User: How does a small helical binder grip a site that mixes exposed hydrophobic side chains with many charges? The target is a START-like domain-containing protein from Porphyromonas sp., and the binder has 82 residues.

Target: MAHREYKLEYSLERASFAPLWNMLSTDEGLSRWMDCQVCSSNGITRFQWSFNEIDEAHVQISVDKKTVRFRWLNKDGGFSFEVTDSELTKDFTLIIKGDCDEEDYESDIFIWEKQVERLIHLLGLHLS

Starting binder: MPSKEEVKRIAKEAFEAIDGLQEIMAKRDLSPEDYRMAEFYLEQMREYARQLQRLGGGSRFLDFLIRVADRYANELARRLAQ

A model of the two together, with the target as the first chain:
């Protein structure tokens, strides 16, 4: 089983940090754009993808580094968000890092693309 | 393996149905033709989900496909009630 890591970057024109950060760092925010029930307690975030499909992850949030990191409890890997800003354009970049089996790579990328498009829509932005 | 390649083929076809449905549902107002096409894409997504379930199920994409189909079905029903 070949395992693959990936990094996706999305430039967010005219984004405001606080609304974006709220969407990335809170259960309510994540639930809206990732289309799942998200509940956190005691440093563990529970993602309910469907009635019978649940994953749990350790969550680490660093406002200083503008990162949110999820590490799966009972399997290798996880995913993370990082927000950076360009001194040149003043736009924010959303960086998503994740991993999957090689056979799932194309679908994982498609899923993230659709979820980010929903995030952009909910924030009232346009992807550049 | 034939089943792995069939899963990939079905997923790629489902990508197109999702994109088509999303494009329609992004409109503020839906025409009668838009409603018919949205229902068509939604039924395609459901059929692809059934095909993936028969080939083994239990994938991240299958879960996503079901969630998105459910969300758009609910939104379509909401717009029809307006």
């Amino acid at each position: 089983m070949a395992h693959r890591e990936y990094k996706l970057e999305y430039s967010l024109e005219r984004a405001s940090f606080a609304p974006l950060w709220n969407m990335l760092s809170t259960d309510e925010g994540l639930s809206r754009w990732m289309d799942c029930q998200v509940c956190s307690s005691n440093g563990i975030t529970r993602f309910q993808w469907s009635f019978n499909e649940i994953d749990e992850a350790h969550v680490q949030i660093s406002v200083d580094k503008k990162t949110v990191r999820f590490r799966w409890l009972n399997k290798d890997g996880g995913f993370s968000f990082e927000v950076t800003d360009s001194e040149l354009t003043k736009d924010f970049t959303l960086i998503i890092k994740g991993d999957c089996d090689e056979e799932d790579y194309e679908s994982d990328i498609f899923i993230w693309e659709k979820q980010v498009e929903r995030l952009i829509h909910l924030l009232g932005l346009h992807l550049s | 393996m034939p089943s792995k390649e069939e899963v990939k083929r079905i997923a790629k076809e489902a990508f197109e149905a999702i994109d088509g449905l999303q494009e329609i549902m992004a409109k503020r107002d839906l025409s009668p033709e838009d409603y018919r096409m949205a229902e068509f894409y939604l039924e395609q997504m459901r059929e692809y989900a059934r095909q993936l379930q028969r080939l083994g199920g239990g994938s991240r994409f299958l879960d996503f496909l079901i969630r998105v189909a459910d969300r758009y079905a609910n939104e379509l029903a909401r717009r029809l009630a307006q």

Reply: It has to cover the hydrophobic surface without stranding charges away from water or a partner. At the start, the binder's first and third helices lie against a target helix bearing Phe110, Ile111 and Lys114, with acidic groups nearby. All structures and outcomes here come from computation, not from measurement.

User: Take the best binder so far as the parent of each mutant. What does Arg50→Ala do?

Reply: It makes no real difference in the prediction, so the parent stays. Neither side chain at this position in the binder's second helix keeps contact with the target.

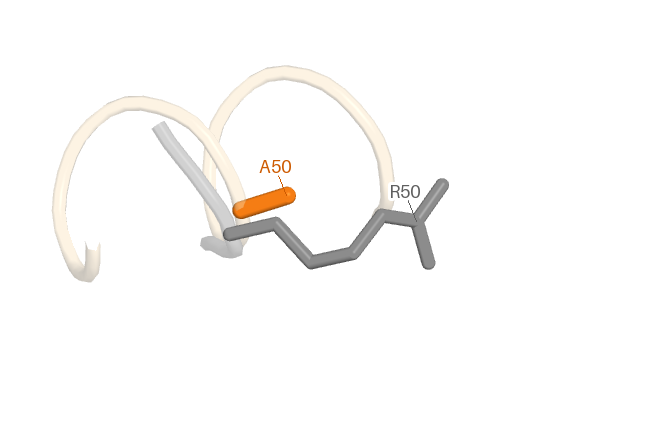
Arg50→Ala, with no target residue near enough to draw; close-ups show old side chains in gray, new ones in orange and target residues in blue. The close-ups each come from a single predicted structure, whose polar contacts are dashed; the discussion ignores those that don't recur across predictions.

User: And Asp63→Ser, in the third helix?

Reply: This replacement is computed to be favorable, and the mutant becomes the parent. Aspartate sits against the target's Glu53, bringing negative charges together. Neutral serine rests on target Trp49 instead, as binder Arg60 now does, while binder Arg71 loses some contact with target Asp35. Relief of the repulsion probably explains the gain.

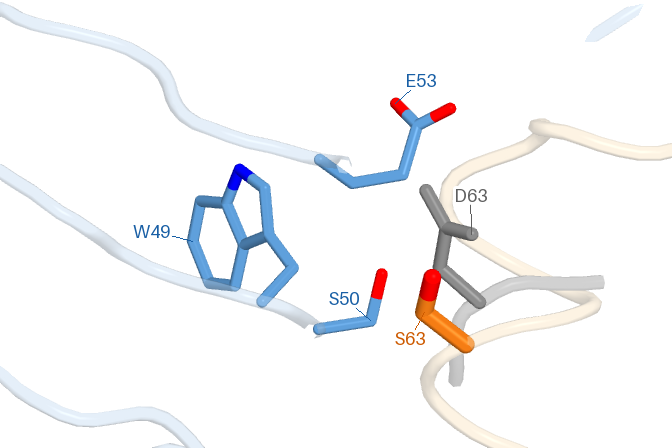
Asp63→Ser beside target Trp49, Ser50 and Glu53.

User: What about Ser63→Gln, Phe64→Pro and Arg71→Asn together?

Reply: That mutant is far less likely to bind, by the model, and is dropped. The binder shifts, and Gln63 meets target Asp35 instead of Trp49. Phe64 covers target Phe110, Ile111 and Lys114, whereas proline misses Ile111, and Asn71 loses arginine's salt bridge to Asp35. Proline may also distort the third helix, but the blame cannot be apportioned.

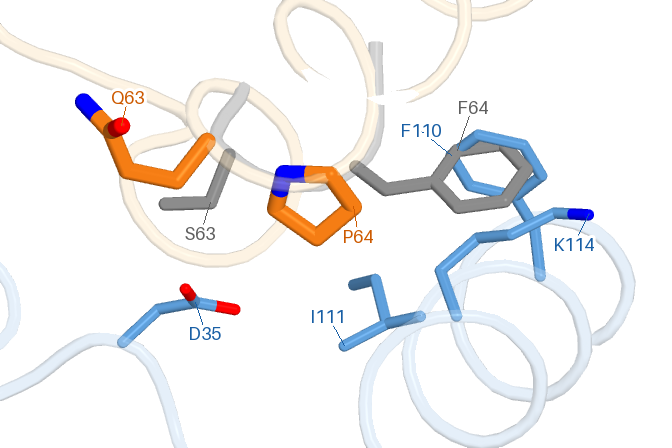
Phe64→Pro and Ser63→Gln near target Asp35, Phe110, Ile111 and Lys114, with the old binder laid onto the new pose.

User: How does Lys12→Leu fare with Arg60→Ala and Phe64→His?

Reply: The combination comes out far behind in the prediction, so the parent stands. The binder sits differently. In the first helix, Leu12 trades a salt bridge with target Glu106 for contact with Phe110. Ala60 leaves target Trp49 and Ile111 for Asp104. His64 still touches Ile111 but leaves Phe110 and Lys114, hydrogen-bonding to Asp35. Any of these replacements could contribute.

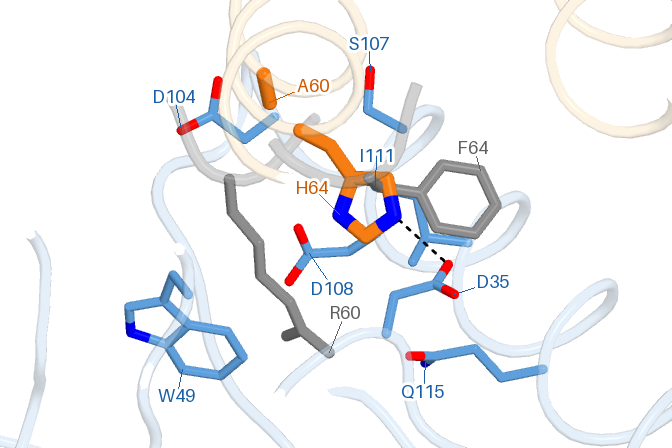
Phe64→His and Arg60→Ala among target Asp35, Trp49, Asp104, Ser107, Asp108, Ile111 and Gln115.

User: What happens with Ala26→Tyr, in the first helix?

Reply: By the model, this mutant is more likely to bind, and it is the new parent. Alanine makes no lasting contact, while tyrosine reaches the target's His121. The added ring contact apparently outweighs the loss of a hydrogen bond from binder Gln22 to target Lys114.

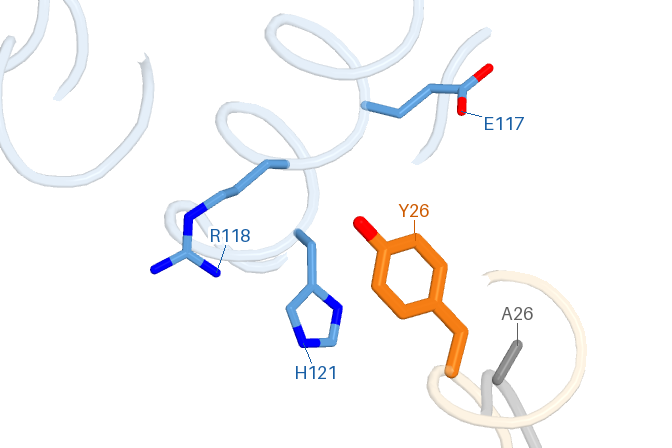
Ala26→Tyr near target Glu117, Arg118 and His121.

User: And Leu21→Ala, Gly58→Asn and Arg60→Lys?

Reply: Together they come out ahead in the prediction, and all three are carried forward. Position 21 stays clear of the target. In the loop before the third helix, Gly58 only grazes target Glu53, whereas asparagine hydrogen-bonds to Ser107. Lys60 keeps arginine's contact with target Ile111 and exchanges Trp49 for a salt bridge to Asp108. Binder Phe61 also reaches target Phe110, and binder Arg67 engages Trp49 and the Met34 backbone. Better polar pairing may help, though no replacement earns the credit alone.

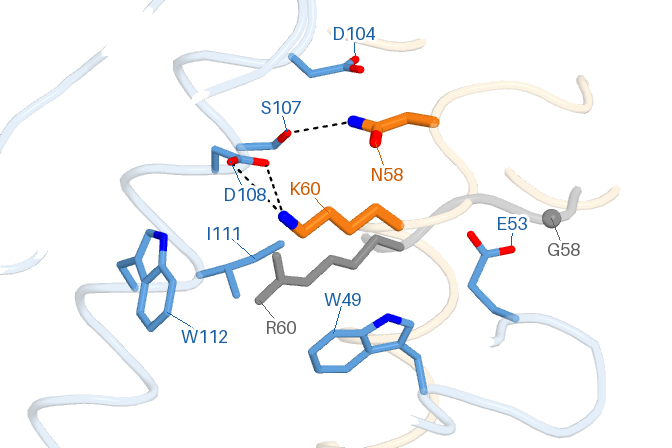
Arg60→Lys and Gly58→Asn among target Trp49, Glu53, Asp104, Ser107, Asp108, Ile111 and Trp112.

User: What does Phe64→Thr do?

Reply: It is computed to be strongly unfavorable and is not kept. Phenylalanine spans target Phe110, Ile111 and Lys114; with threonine, the model finds no reliable placement for the binder. A small polar side chain presumably cannot supply that broad hydrophobic cover.

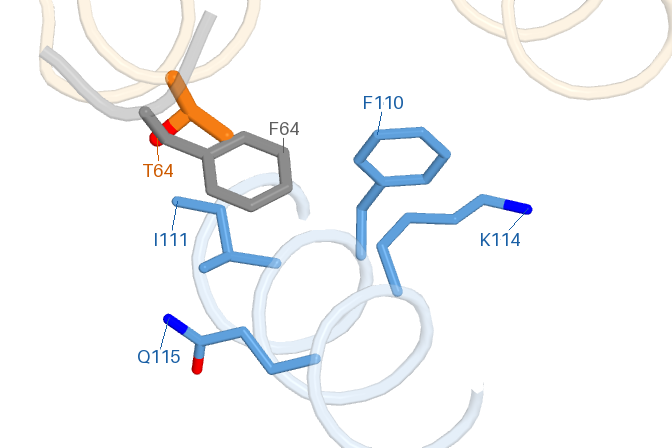
Phe64→Thr facing target Phe110, Ile111, Lys114 and Gln115.

User: How about Ser59→Tyr, at the start of the third helix?

Reply: The mutant comes out level in the prediction, leaving the parent in place. Both side chains merely brush target Glu53, so the larger ring finds little to cover.

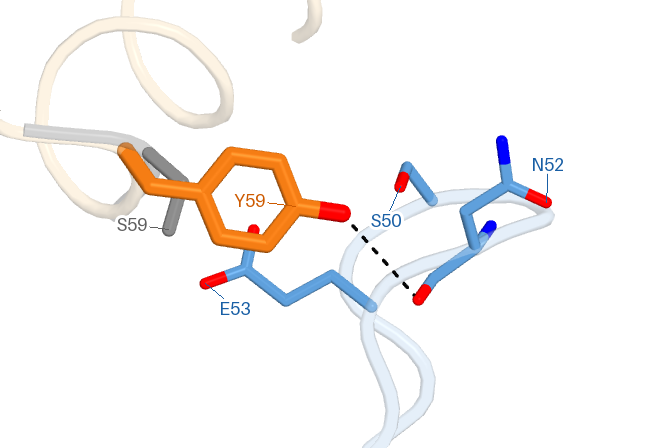
Ser59→Tyr near target Ser50, Asn52 and Glu53.

User: And Asp19→Ile, in the first helix?

Reply: This is computed to be about neutral, and Asp19 stays. Isoleucine keeps the contact with target Phe110 but gives up the salt bridge to Lys114, while binder Ser63 gains a hydrogen bond to the target's Trp49 backbone. Either the bridge is worth little or the other changes offset its loss.

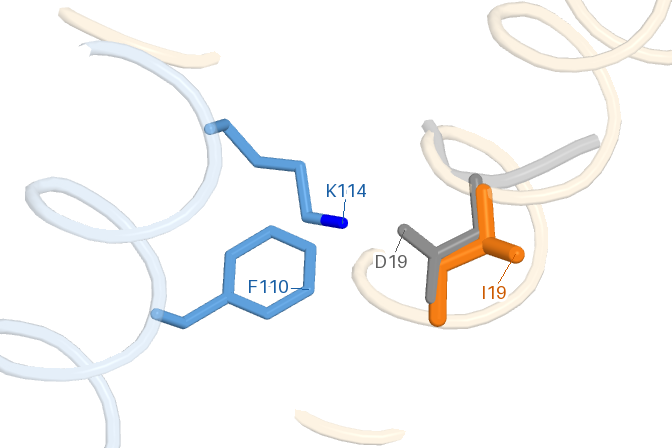
Asp19→Ile beside target Phe110 and Lys114.

User: What about Ser63→Asn?

Reply: It comes out behind in the prediction, so serine stays. In this parent, serine only skims target Trp49, Ser50 and Glu53. Asparagine hydrogen-bonds to Glu53, but binder Asn58 loses its bond to target Ser107, and binder Phe64 slips off target Phe110. The new bond may come at the expense of the fit elsewhere.

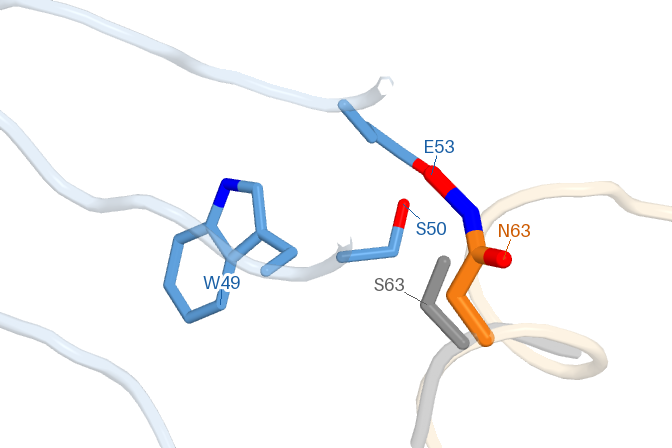
Ser63→Asn beside target Trp49, Ser50 and Glu53.

User: How do Phe15→Trp, Asp19→Met and Phe64→Tyr do together?

Reply: The model rates this mutant less likely to bind, and it is set aside. Trp15, in the first helix, keeps target Phe110 but trades Ser107 for Glu106. Met19 touches Phe110 without bridging to Lys114. Tyr64 retains only Ile111, and binder Ile18 loses target Lys114. Thinner cover of this patch is a plausible cause, but no single replacement is isolated.

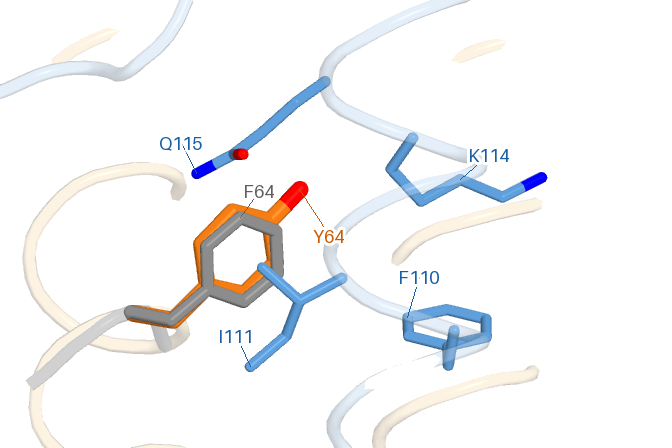
Phe64→Tyr facing target Phe110, Ile111, Lys114 and Gln115.

User: And Phe15→Met?

Reply: It is about as likely to bind as the parent, by the model, and is not adopted. Methionine preserves the contacts with target Ser107 and Phe110 and adds Glu106. A flexible hydrophobic chain seems able to stand in for the ring here.

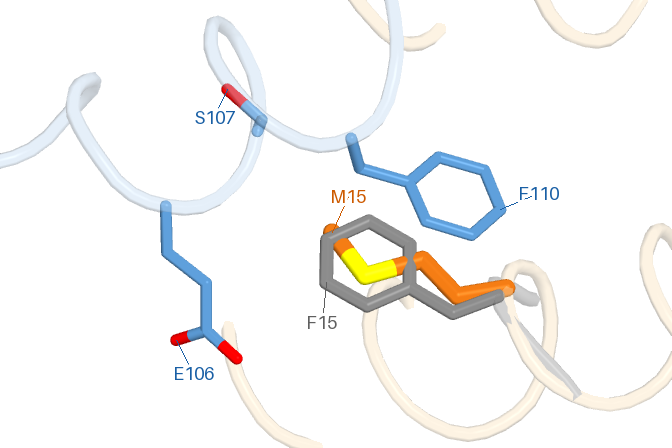
Phe15→Met beside target Glu106, Ser107 and Phe110.

User: What does Tyr26→His do?

Reply: The replacement is computed to be unfavorable, so tyrosine remains. Histidine still meets target His121 and adds Glu117, while binder Lys4 loses some contact with target Glu103. These contacts do not clearly explain the result; perhaps the smaller, more polar ring covers His121 less well.

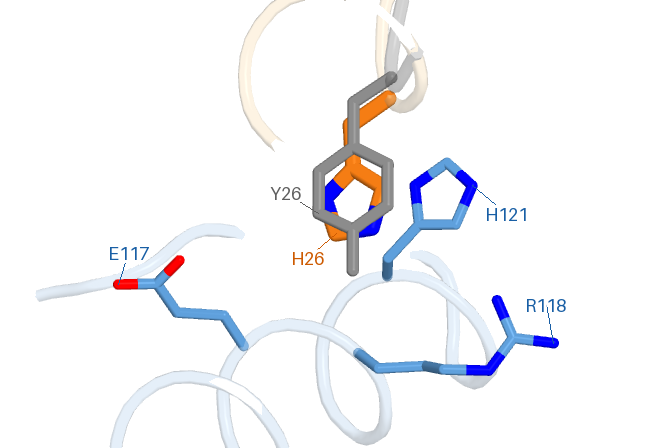
Tyr26→His near target Glu117, Arg118 and His121.

User: And Ile18→Gly, in the first helix?

Reply: This mutant falls far behind in the prediction and is discarded. Isoleucine lies against target Phe110 and Lys114, and glycine reaches neither. Binder Phe15 also leaves target Ser107, and binder Lys8 takes over from Lys12 in pairing with target Glu106. Glycine probably leaves a hydrophobic gap and may loosen the helix too.

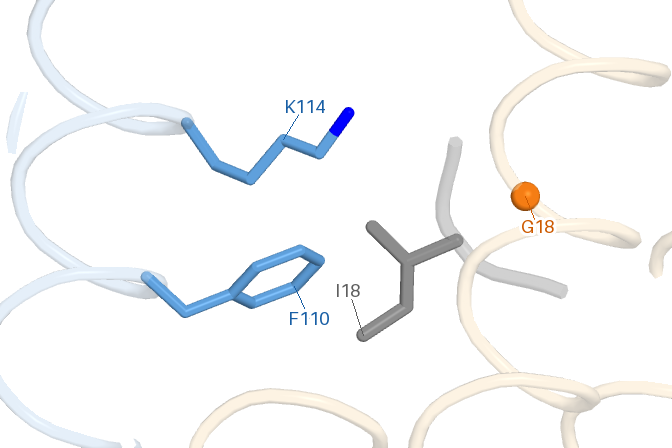
Ile18→Gly facing target Phe110 and Lys114.

User: What about Phe61→Asp, in the third helix?

Reply: Binding is less likely, by the model, and the parent is kept. The ring covers target Ser107, Phe110 and Ile111, while aspartate offers only a hydrogen bond to Ser107. Binder Lys4 and Lys12 lose their salt bridges to target Glu103 and Glu106. A charged group appears a poor substitute on this largely hydrophobic surface.

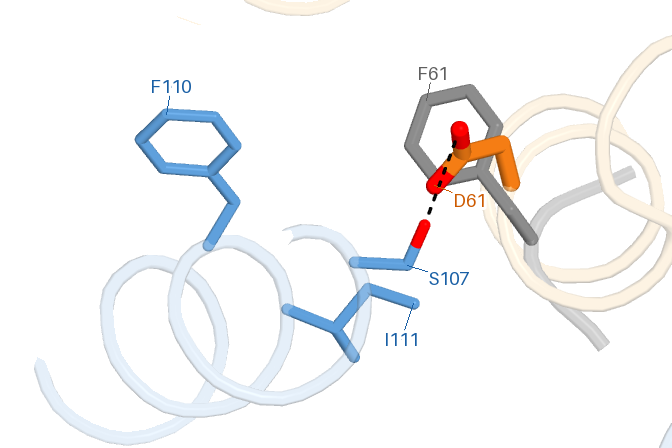
Phe61→Asp facing target Ser107, Phe110 and Ile111.

User: And Phe61→Ile?

Reply: It is computed to be strongly unfavorable, so Phe61 stays. Isoleucine touches target Ser107 and Ile111 but misses Phe110. Binder Asp19 also loses Phe110, and binder Asn58 its bond to Ser107. Both replacements at 61 lose Phe110, suggesting that the ring's reach matters, though the contacts do not explain why isoleucine fares worse than aspartate.

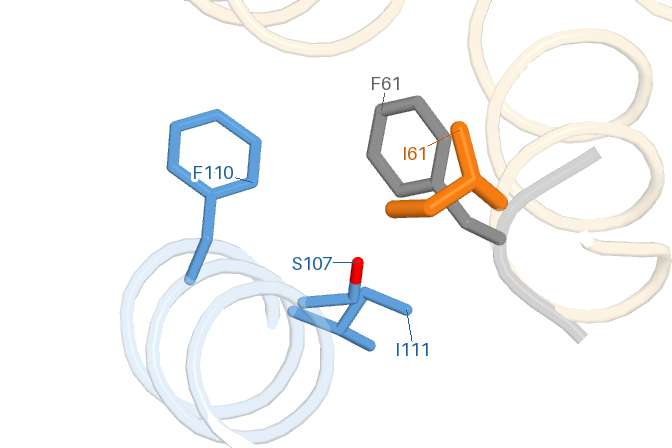
Phe61→Ile facing target Ser107, Phe110 and Ile111.

User: How do Lys60→Gln, Val68→Ile and Arg71→Trp fare?

Reply: The prediction puts this mutant far behind, and the parent is unchanged. Gln60 loses the salt bridge to target Asp108, and position 68 remains marginal. Trp71 rests on target Arg118, removing a like-charge encounter but also the bridge to Asp35. Binder Phe61 leaves target Phe110 as well. The lost charge pairs may matter, though their separate costs are unknown.

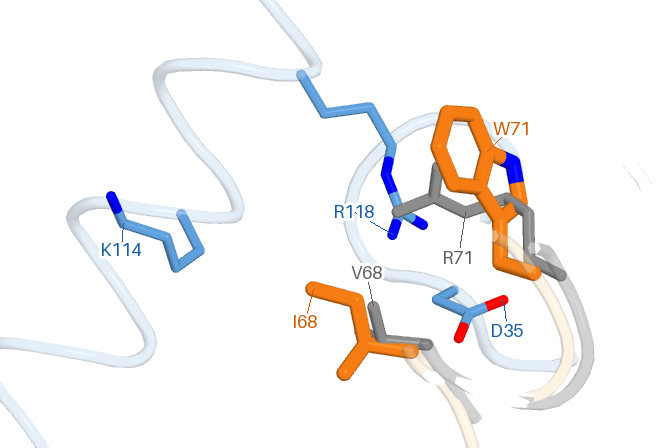
Arg71→Trp and Val68→Ile near target Asp35, Lys114 and Arg118.

User: What happens with Ser63→Tyr?

Reply: The computed effect is roughly neutral, so serine is retained. Tyrosine lies against target Ser50 and Glu53, which serine only skims. Since this large ring is tolerated, size alone seems not to explain the results with aspartate and asparagine.

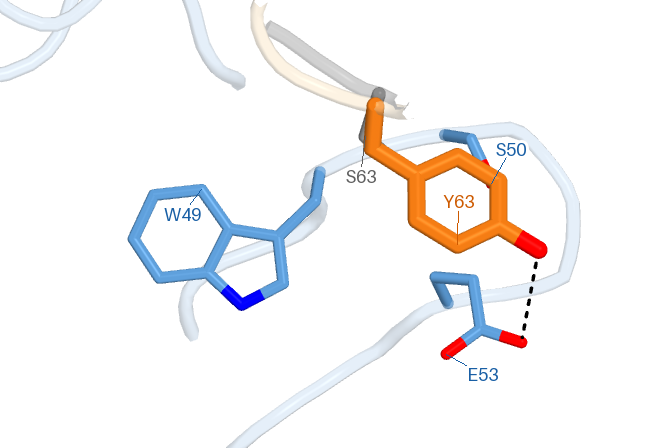
Ser63→Tyr beside target Trp49, Ser50 and Glu53.

User: And Lys12→Arg with Phe15→Met and Met37→Arg?

Reply: The mutant ties with the parent in the prediction and does not displace it. Arg12 preserves the salt bridge to target Glu106, and Met15 again meets Glu106, Ser107 and Phe110. Position 37, in the second helix, stays away from the target. The interface chemistry is largely conserved.

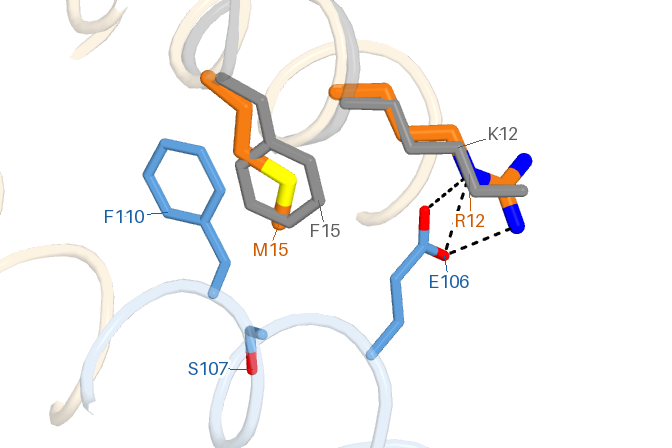
Phe15→Met and Lys12→Arg beside target Glu106, Ser107 and Phe110.

User: Which design is best overall?

Reply: The one carrying Leu21→Ala, Ala26→Tyr, Gly58→Asn, Arg60→Lys and Asp63→Ser. By the model, it is far more likely to bind than the starting binder, and its interface is predicted with confidence.

Final binder: MPSKEEVKRIAKEAFEAIDGAQEIMYKRDLSPEDYRMAEFYLEQMREYARQLQRLGGNSKFLSFLIRVADRYANELARRLAQ

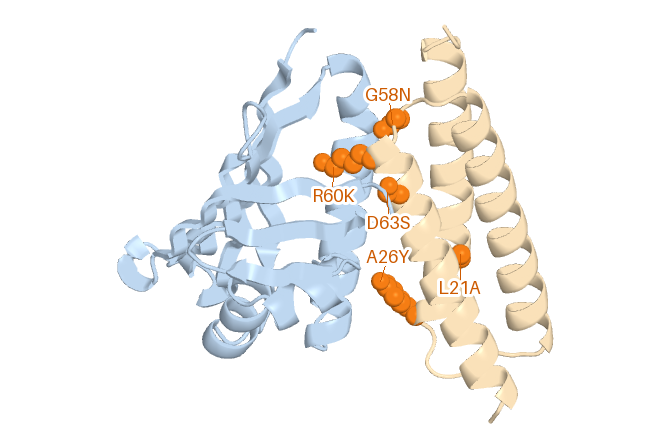
The final complex, with the target in pale blue, the binder in pale orange and side chains that differ from the start as orange spheres.

User: So what does this target want from a binder?

Reply: The predictions favor hydrophobic cover of the target's Phe110, Ile111 and Lys114, supplied by binder Ile18, Phe61 and Phe64, with phenylalanine or methionine at 15. Tyrosine at 26 extends the interface to target His121.

Around that core, the best design pairs binder Lys12, Lys60 and Arg71 with target Glu106, Asp108 and Asp35, and binder Asn58 with target Ser107, although these positions change only in combinations. Binder position 63 does best with serine or tyrosine, while 19, 50 and 59 tolerate the replacements tried.

The predictions argue against aspartate or asparagine at 63, histidine in place of Tyr26, and above all shrinking Ile18, Phe61 or Phe64. Even another hydrophobic residue can fall short, as isoleucine does at 61, and a new hydrogen bond does not appear to repay lost cover of the target's Phe110.